Computed effects of mutations in a nanobody against maturase K from Rotaria sordida

The target was maturase K from the rotifer Rotaria sordida, in a sequence that may represent one domain of the protein. Maturases are known for assisting the splicing of introns.

Target sequence: MNVKKSEEVYFLLRLYPRMKYLKVNFIYDIDHKLFVRNFLRTINSHRHQYLQSLDFQIPKINVQIINELEEMINHEKLLRHFTIKHILNYIHLEWKLISNNYYIFSFIIF

The site lay on strand residues Y21, K23, D55, Q57, H86, I87 and Y90, loop residues I58, P59, I61, N62, L88 and N89, and helix residues V63 and Q64. It was largely greasy, with polar groups at N89, Q57 and Q64 and a positive charge at K23.

The binder was a nanobody of 118 residues. Numbering runs sequentially along each chain.

Starting binder sequence: EVQLVESGGGLVQPGGSLRLSCAASGYTFSTFAMGWYRQAPGKGREFVAAITSGGSTLYADSVKGRFTISRDNSKNTVYLQMNSLRAEDTAVYYCAAEGPRGLSGLYWGQGTQVTVSS

In the starting model, binder residues A33, F47 and A50 packed against target L88, and the Y37 side chain hydrogen-bonded to the L88 backbone. In CDR2, the I51 backbone hydrogen-bonded to N89, T52 packed on N89, and L58 filled a patch formed by I61, N62, V63 and H86. Framework residue D61 hydrogen-bonded to Q64. In CDR3, E98 formed a salt bridge with K23, L103 packed on D55, I87 and Y90, and L106 packed on I87 and L88.

Structures and binding effects alike were computed, not measured. Each mutant was compared with the baseline, meaning the best design at that point.

1. The first mutant combined S56→E and L58→I in CDR2 with E98→S in CDR3. S56 made only slight contact with target P59 and N89, L58 packed on I61, N62, V63 and H86, and E98 paired with K23. Variant S56E/L58I/E98S, scored against the target: a large predicted loss in affinity. The baseline was kept. No new contacts could be assigned with confidence. Serine cannot replace glutamate's charge opposite K23, which may have contributed, but the three effects were not separated.

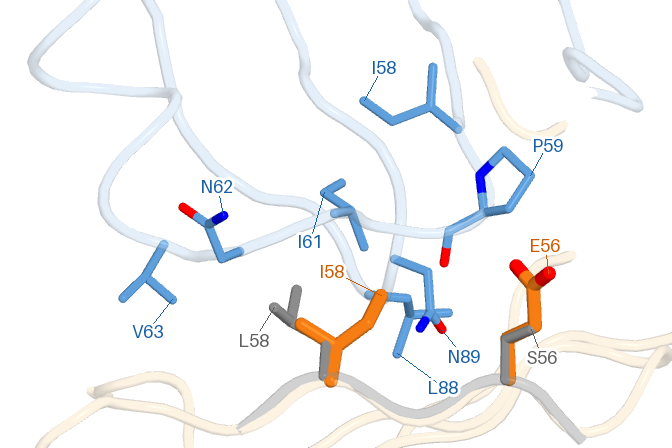
Close-up of S56E and L58I laid onto the baseline's pose, near target residues I58, P59, I61, N62, V63, L88 and N89, with the old side chains gray, the new ones orange and the target blue. These views use one predicted model apiece and draw its polar contacts as dashes; the text follows the consensus of the predictions, so the two can differ.

2. The single mutation L103→F altered the CDR3 leucine that packed on target D55, I87 and Y90. It was L103F whose consequences for binding were examined here: binding was predicted to worsen greatly, and the baseline stood. The model offered no dependable placement for F103. The bulkier aromatic ring was probably a poor fit where leucine had been accommodated.

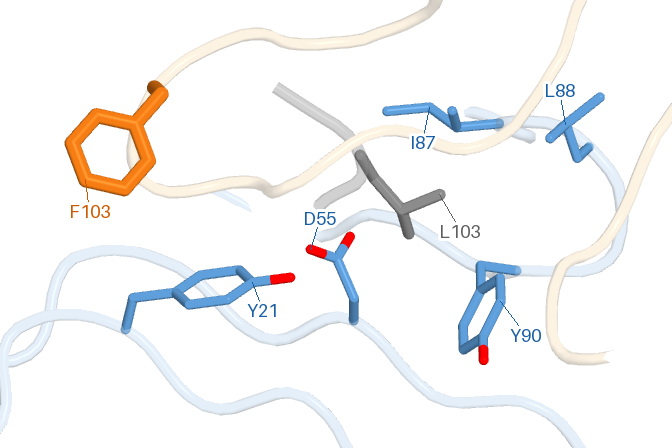
Close-up of L103F laid onto the baseline's pose, near target residues Y21, D55, I87, L88 and Y90.

3. Three mutations were combined: Y59→E in CDR2, and A96→G and L103→F in CDR3. Y59 grazed target V63, A96 grazed L88, and L103 packed on D55, I87 and Y90. Verdict on the Y59E/A96G/L103F mutant: a severely impaired binder, by prediction. The baseline was unchanged. The new contacts remained unresolved. L103F had already been predicted harmful alone, so the phenylalanine probably contributed; the other two mutations could not be judged.

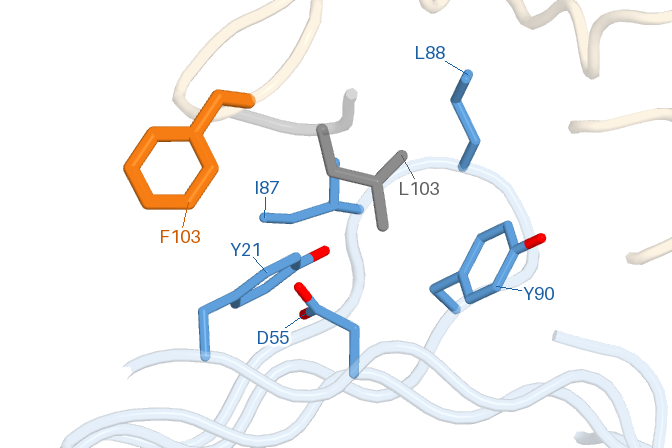
Close-up of L103F laid onto the baseline's pose, near target residues Y21, D55, I87, L88 and Y90.

4. This mutant carried L58→F, L103→I and L106→M. All three leucines made greasy contacts: L58 with target I61, N62, V63 and H86, L103 with D55, I87 and Y90, and L106 with I87 and L88. Incorporating L58F/L103I/L106M was expected to reduce affinity greatly, and the baseline remained in place. No trustworthy contacts emerged for the new residues. All three replacements were still hydrophobic, so side-chain shape may have mattered as well as greasiness, though no single mutation could be blamed.

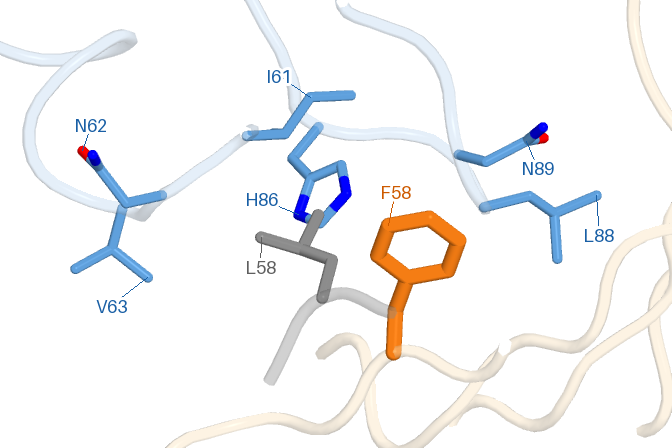
Close-up of L58F near target residues I61, N62, V63, H86, L88 and N89.

5. The next mutant joined A50→D and L58→I in CDR2 with E98→Y in CDR3. A50 packed on target L88, L58 on I61, N62, V63 and H86, and E98 formed the salt bridge with K23. Variant A50D/L58I/E98Y, scored against the target: a large modelled loss in affinity. The baseline was retained. The modelled binding arrangement was too uncertain to read. A plausible cause was charge, since A50D put a negative group beside greasy L88 while E98Y removed one opposite K23.

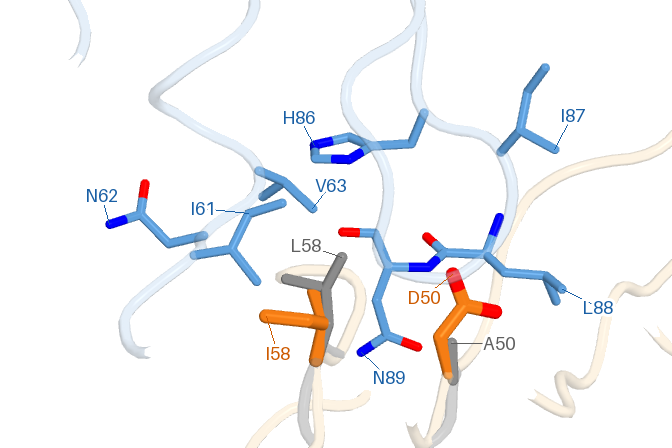
Close-up of A50D and L58I laid onto the baseline's pose, near target residues I61, N62, V63, H86, I87, L88 and N89.

6. Here S56→F was combined with L103→I and L106→Y. S56 lightly touched target P59 and N89, L103 packed on D55, I87 and Y90, and L106 lay against I87 and L88. It was S56F/L103I/L106Y whose effect on binding was computed: binding worsened greatly in the prediction, leaving the baseline as it was. Contacts for the replacements were indeterminate. Two of the mutations introduced large aromatic rings, which may have been hard to accommodate, but their shares were not isolated.

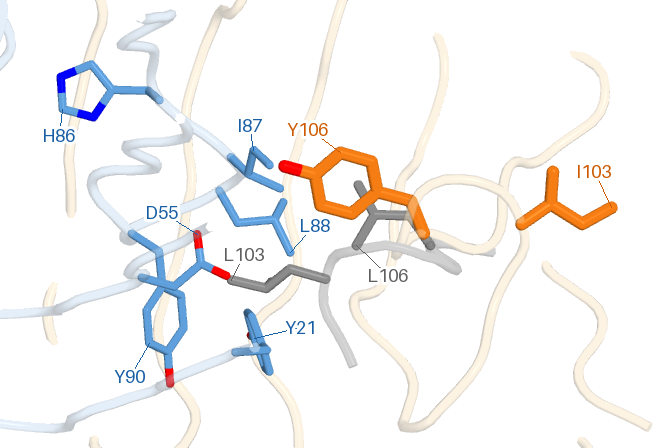
Close-up of L103I and L106Y laid onto the baseline's pose, near target residues Y21, D55, H86, I87, L88 and Y90.

7. Mutations M34→Y in CDR1, T52→K in CDR2 and L103→Y in CDR3 were made together. M34 only brushed target L88, T52 packed on N89, and L103 packed on D55, I87 and Y90. Verdict on the M34Y/T52K/L103Y mutant: a severely impaired binder, as computed. The baseline did not change. Nothing reliable could be said about the new contacts. All three side chains grew, so crowding was a reasonable suspicion, without showing which mattered most.

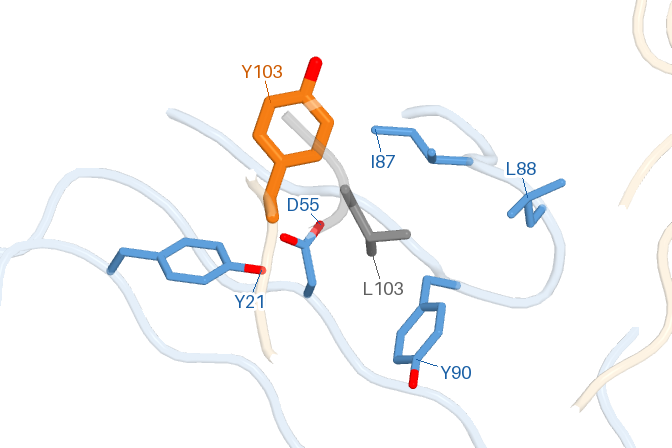
Close-up of L103Y laid onto the baseline's pose, near target residues Y21, D55, I87, L88 and Y90.

8. L58→I was tested alone. L58, in CDR2, packed on target I61, N62, V63 and H86. Incorporating L58I was predicted to reduce affinity, plainly but less drastically than the mutants above, and the baseline was kept. The position of I58 at the interface was not settled. Leucine and isoleucine are equally greasy and similar in size, so the different branching of the side chain was the likeliest cause.

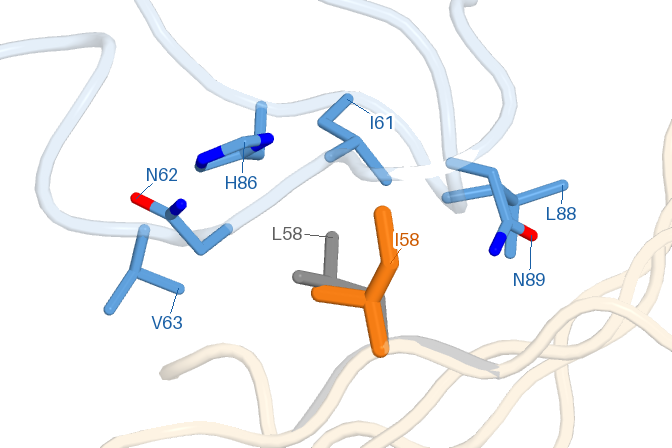
Close-up of L58I laid onto the baseline's pose, near target residues I61, N62, V63, H86, L88 and N89.

9. M34→V shortened a CDR1 side chain that made only marginal contact with target L88. Variant M34V, scored against the target: a large predicted loss in affinity. The baseline held its place. No confident contacts were available for V34. So slight a contact does not explain so large an effect; a disturbance within the nanobody itself is possible but was not shown.

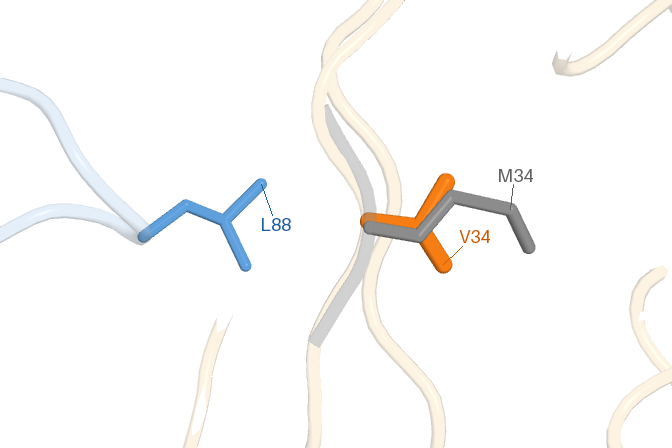
Close-up of M34V near target residue L88.

10. S56→L replaced a small polar CDR2 residue that made slight contact with target P59 and N89. It was S56L whose consequences were computed: binding was predicted to worsen, by a plain rather than a large margin. The baseline stayed the same. L56 could not be placed with certainty. Its greater bulk probably suited this position poorly, despite the greasy residues nearby.

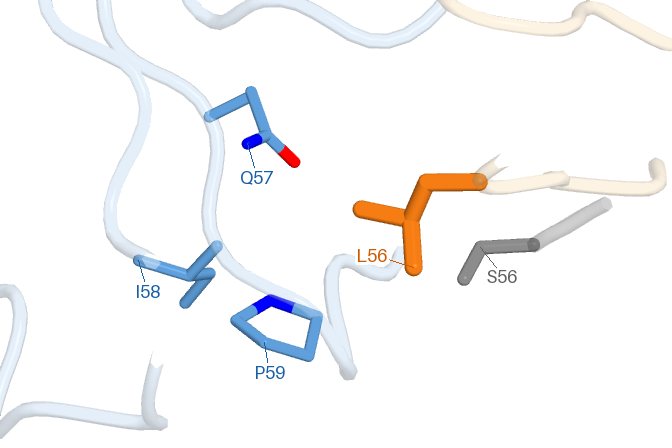
Close-up of S56L near target residues Q57, I58 and P59.

11. This mutant combined A33→K in CDR1 with E98→W and L103→H in CDR3. A33 packed on target L88, E98 paired with K23, and L103 packed on D55, I87 and Y90. Verdict on the A33K/E98W/L103H mutant: a severely impaired binder, in the model's estimate. The baseline was carried forward. The resulting contacts were unclear. Lysine brought a charge to a greasy contact, while tryptophan lacked the charge to pair with K23; either could have contributed.

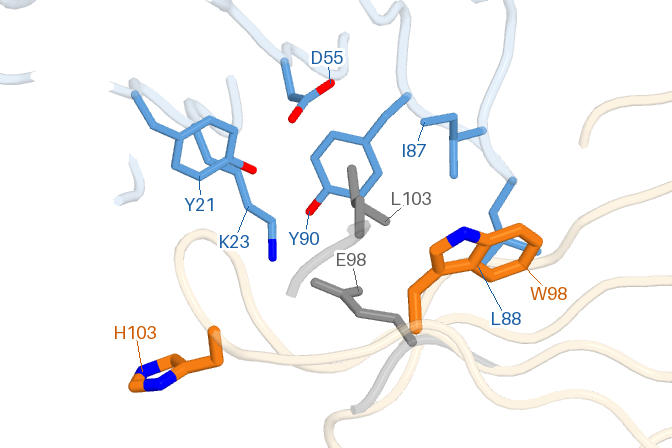
Close-up of E98W and L103H laid onto the baseline's pose, near target residues Y21, K23, D55, I87, L88 and Y90.

12. L103→Y was made by itself, changing the CDR3 leucine packed on target D55, I87 and Y90. Incorporating L103Y was expected to reduce affinity greatly, so the baseline was not replaced. Y103 had no dependable modelled contacts. Like phenylalanine, tyrosine is bulkier than leucine, and its ring was probably a poor fit.

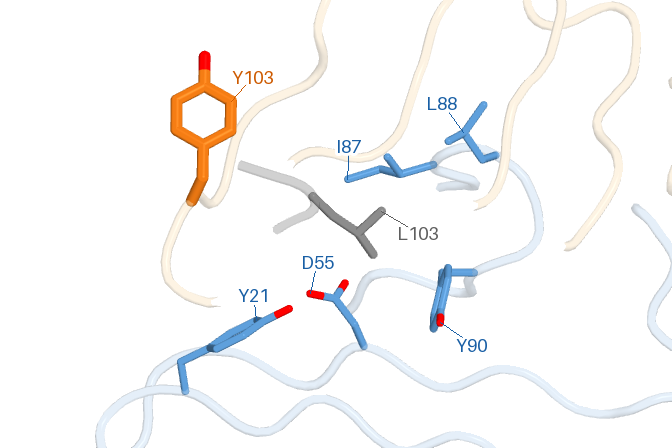
Close-up of L103Y laid onto the baseline's pose, near target residues Y21, D55, I87, L88 and Y90.

13. M34→E, L58→F and L103→G were introduced together. M34 skimmed target L88, L58 packed on I61, N62, V63 and H86, and L103 packed on D55, I87 and Y90. Variant M34E/L58F/L103G, scored against the target: a large computed loss in affinity. The baseline persisted. The new interface was not resolved. Glycine has no side chain with which to replace leucine's packing, a likely but unisolated contribution.

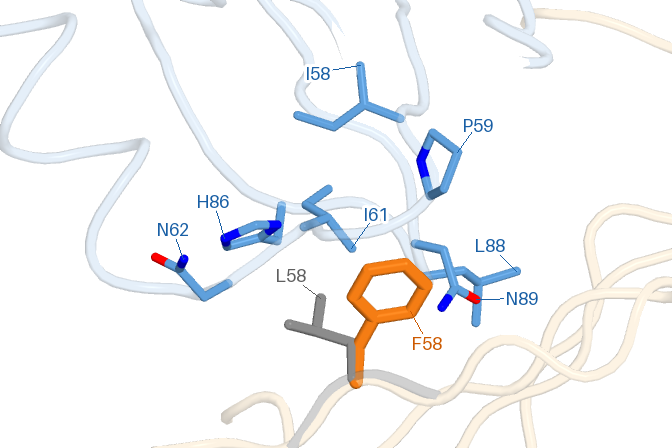
Close-up of L58F laid onto the baseline's pose, near target residues I58, P59, I61, N62, H86, L88 and N89.

14. I51→N and S56→A in CDR2 were combined with L103→V in CDR3. The I51 backbone hydrogen-bonded to target N89, S56 lightly touched P59 and N89, and L103 packed on D55, I87 and Y90. It was I51N/S56A/L103V whose effect was computed: binding was predicted to improve, and this mutant became the baseline. N51 kept only a faint contact with N89, but the A56 backbone now hydrogen-bonded to Q57 and N89, as did T52. V103 retained leucine's three contacts. Alanine's small size may have favored the close approach at position 56, though credit could not be divided among the mutations.

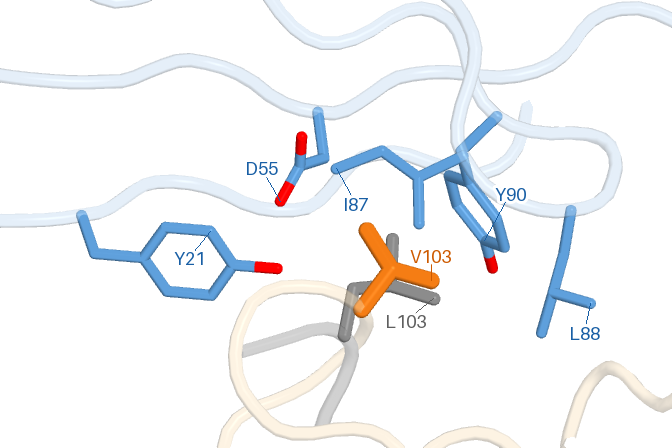
Close-up of L103V near target residues Y21, D55, I87, L88 and Y90.

15. In the new baseline, E98 still formed its salt bridge with target K23, and E98→N was tested alone. Verdict on the E98N mutant: a severely impaired binder, by prediction. The baseline was left unaltered. No firm contacts were modelled for N98. Asparagine is polar but uncharged, so loss of the salt bridge was the probable cause.

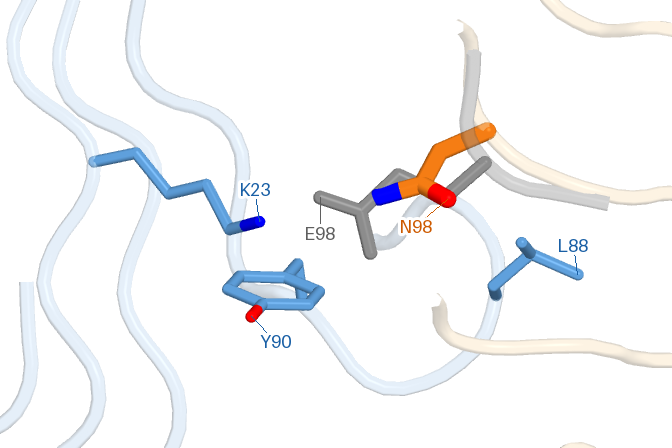
Close-up of E98N laid onto the baseline's pose, near target residues K23, L88 and Y90.

16. V103→L restored the starting residue at this CDR3 position while keeping N51 and A56. V103 packed on target D55, I87 and Y90. Incorporating V103L was predicted to boost affinity, and the mutant became the baseline. L103 packed on the same three residues, and Y37 now also packed on L88. Leucine's slightly larger greasy side chain probably filled the space better than valine.

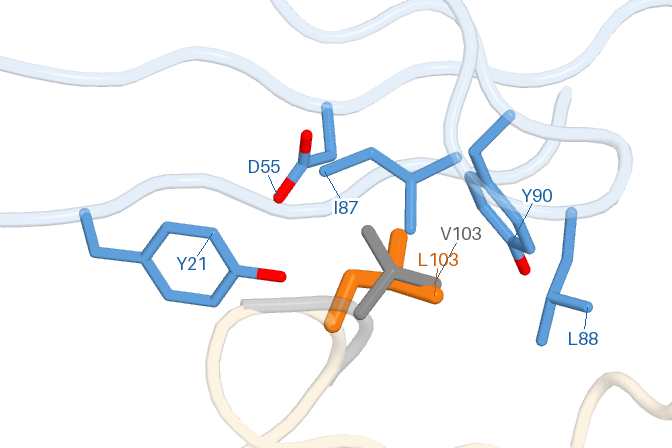
Close-up of V103L near target residues Y21, D55, I87, L88 and Y90.

17. T52→V and T57→I in CDR2 were joined with L106→H in CDR3. T52 hydrogen-bonded to target Q57 and N89, T57 just reached I61, and L106 packed on I87 and L88. Variant T52V/T57I/L106H, scored against the target: a large predicted loss in affinity. The baseline was retained. The new contacts could not be determined. Valine lacks threonine's hydroxyl group, so lost hydrogen bonding may have contributed, but the mutations were not tested separately.

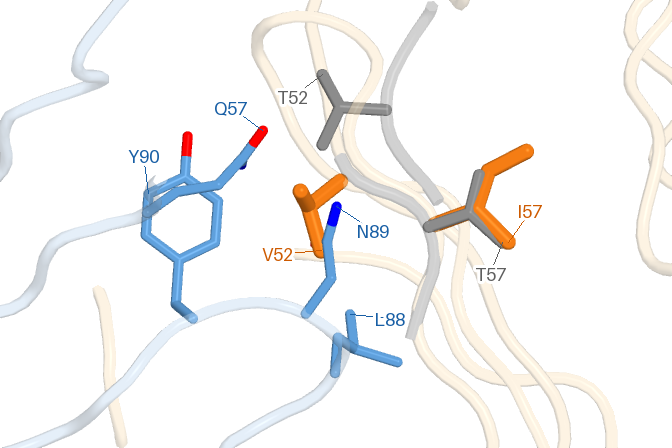
Close-up of T52V and T57I laid onto the baseline's pose, near target residues Q57, L88, N89 and Y90.

The best design overall was the mutant from paragraph 16. It differed from the starting binder only by I51N and S56A, and was predicted to bind far better, with moderate confidence in its modelled interface.

Final binder sequence: EVQLVESGGGLVQPGGSLRLSCAASGYTFSTFAMGWYRQAPGKGREFVAANTSGGATLYADSVKGRFTISRDNSKNTVYLQMNSLRAEDTAVYYCAAEGPRGLSGLYWGQGTQVTVSS

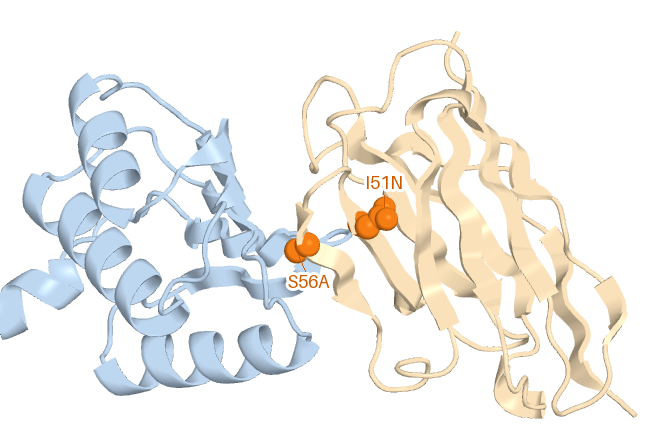
The whole final complex, with the target pale blue, the binder pale orange and the side chains that differ from the start shown as orange spheres.

What this target wants from a binder

The predictions favored a greasy core with a few well-placed polar contacts. At binder position 103, leucine suited target D55, I87 and Y90 best: valine was tolerated but weaker, while phenylalanine and tyrosine were each strongly unfavorable alone. Isoleucine, histidine and glycine appeared only in losing combinations. Position 58 favored leucine against I61, N62, V63 and H86; even isoleucine was predicted to cost affinity. Leucine at 106 and small alanines at 33 and 50 suited the surface around L88, although their replacements were never tested alone.

Position 98 called for a negative charge opposite K23, since neutral asparagine alone was strongly unfavorable. Position 56 appeared to want a small residue: leucine was unfavorable alone, and alanine belonged to the improved designs. That benefit is shared with I51N, because the two were never separated. Threonine at 52 offered hydrogen bonds to Q57 and N89, but its importance was tested only in combinations. M34 was best left alone, for reasons the contacts do not reveal.

The predictions therefore advise against bulky rings at 103, large side chains at 56, loss of charge at 98 and, more tentatively, charges placed against L88.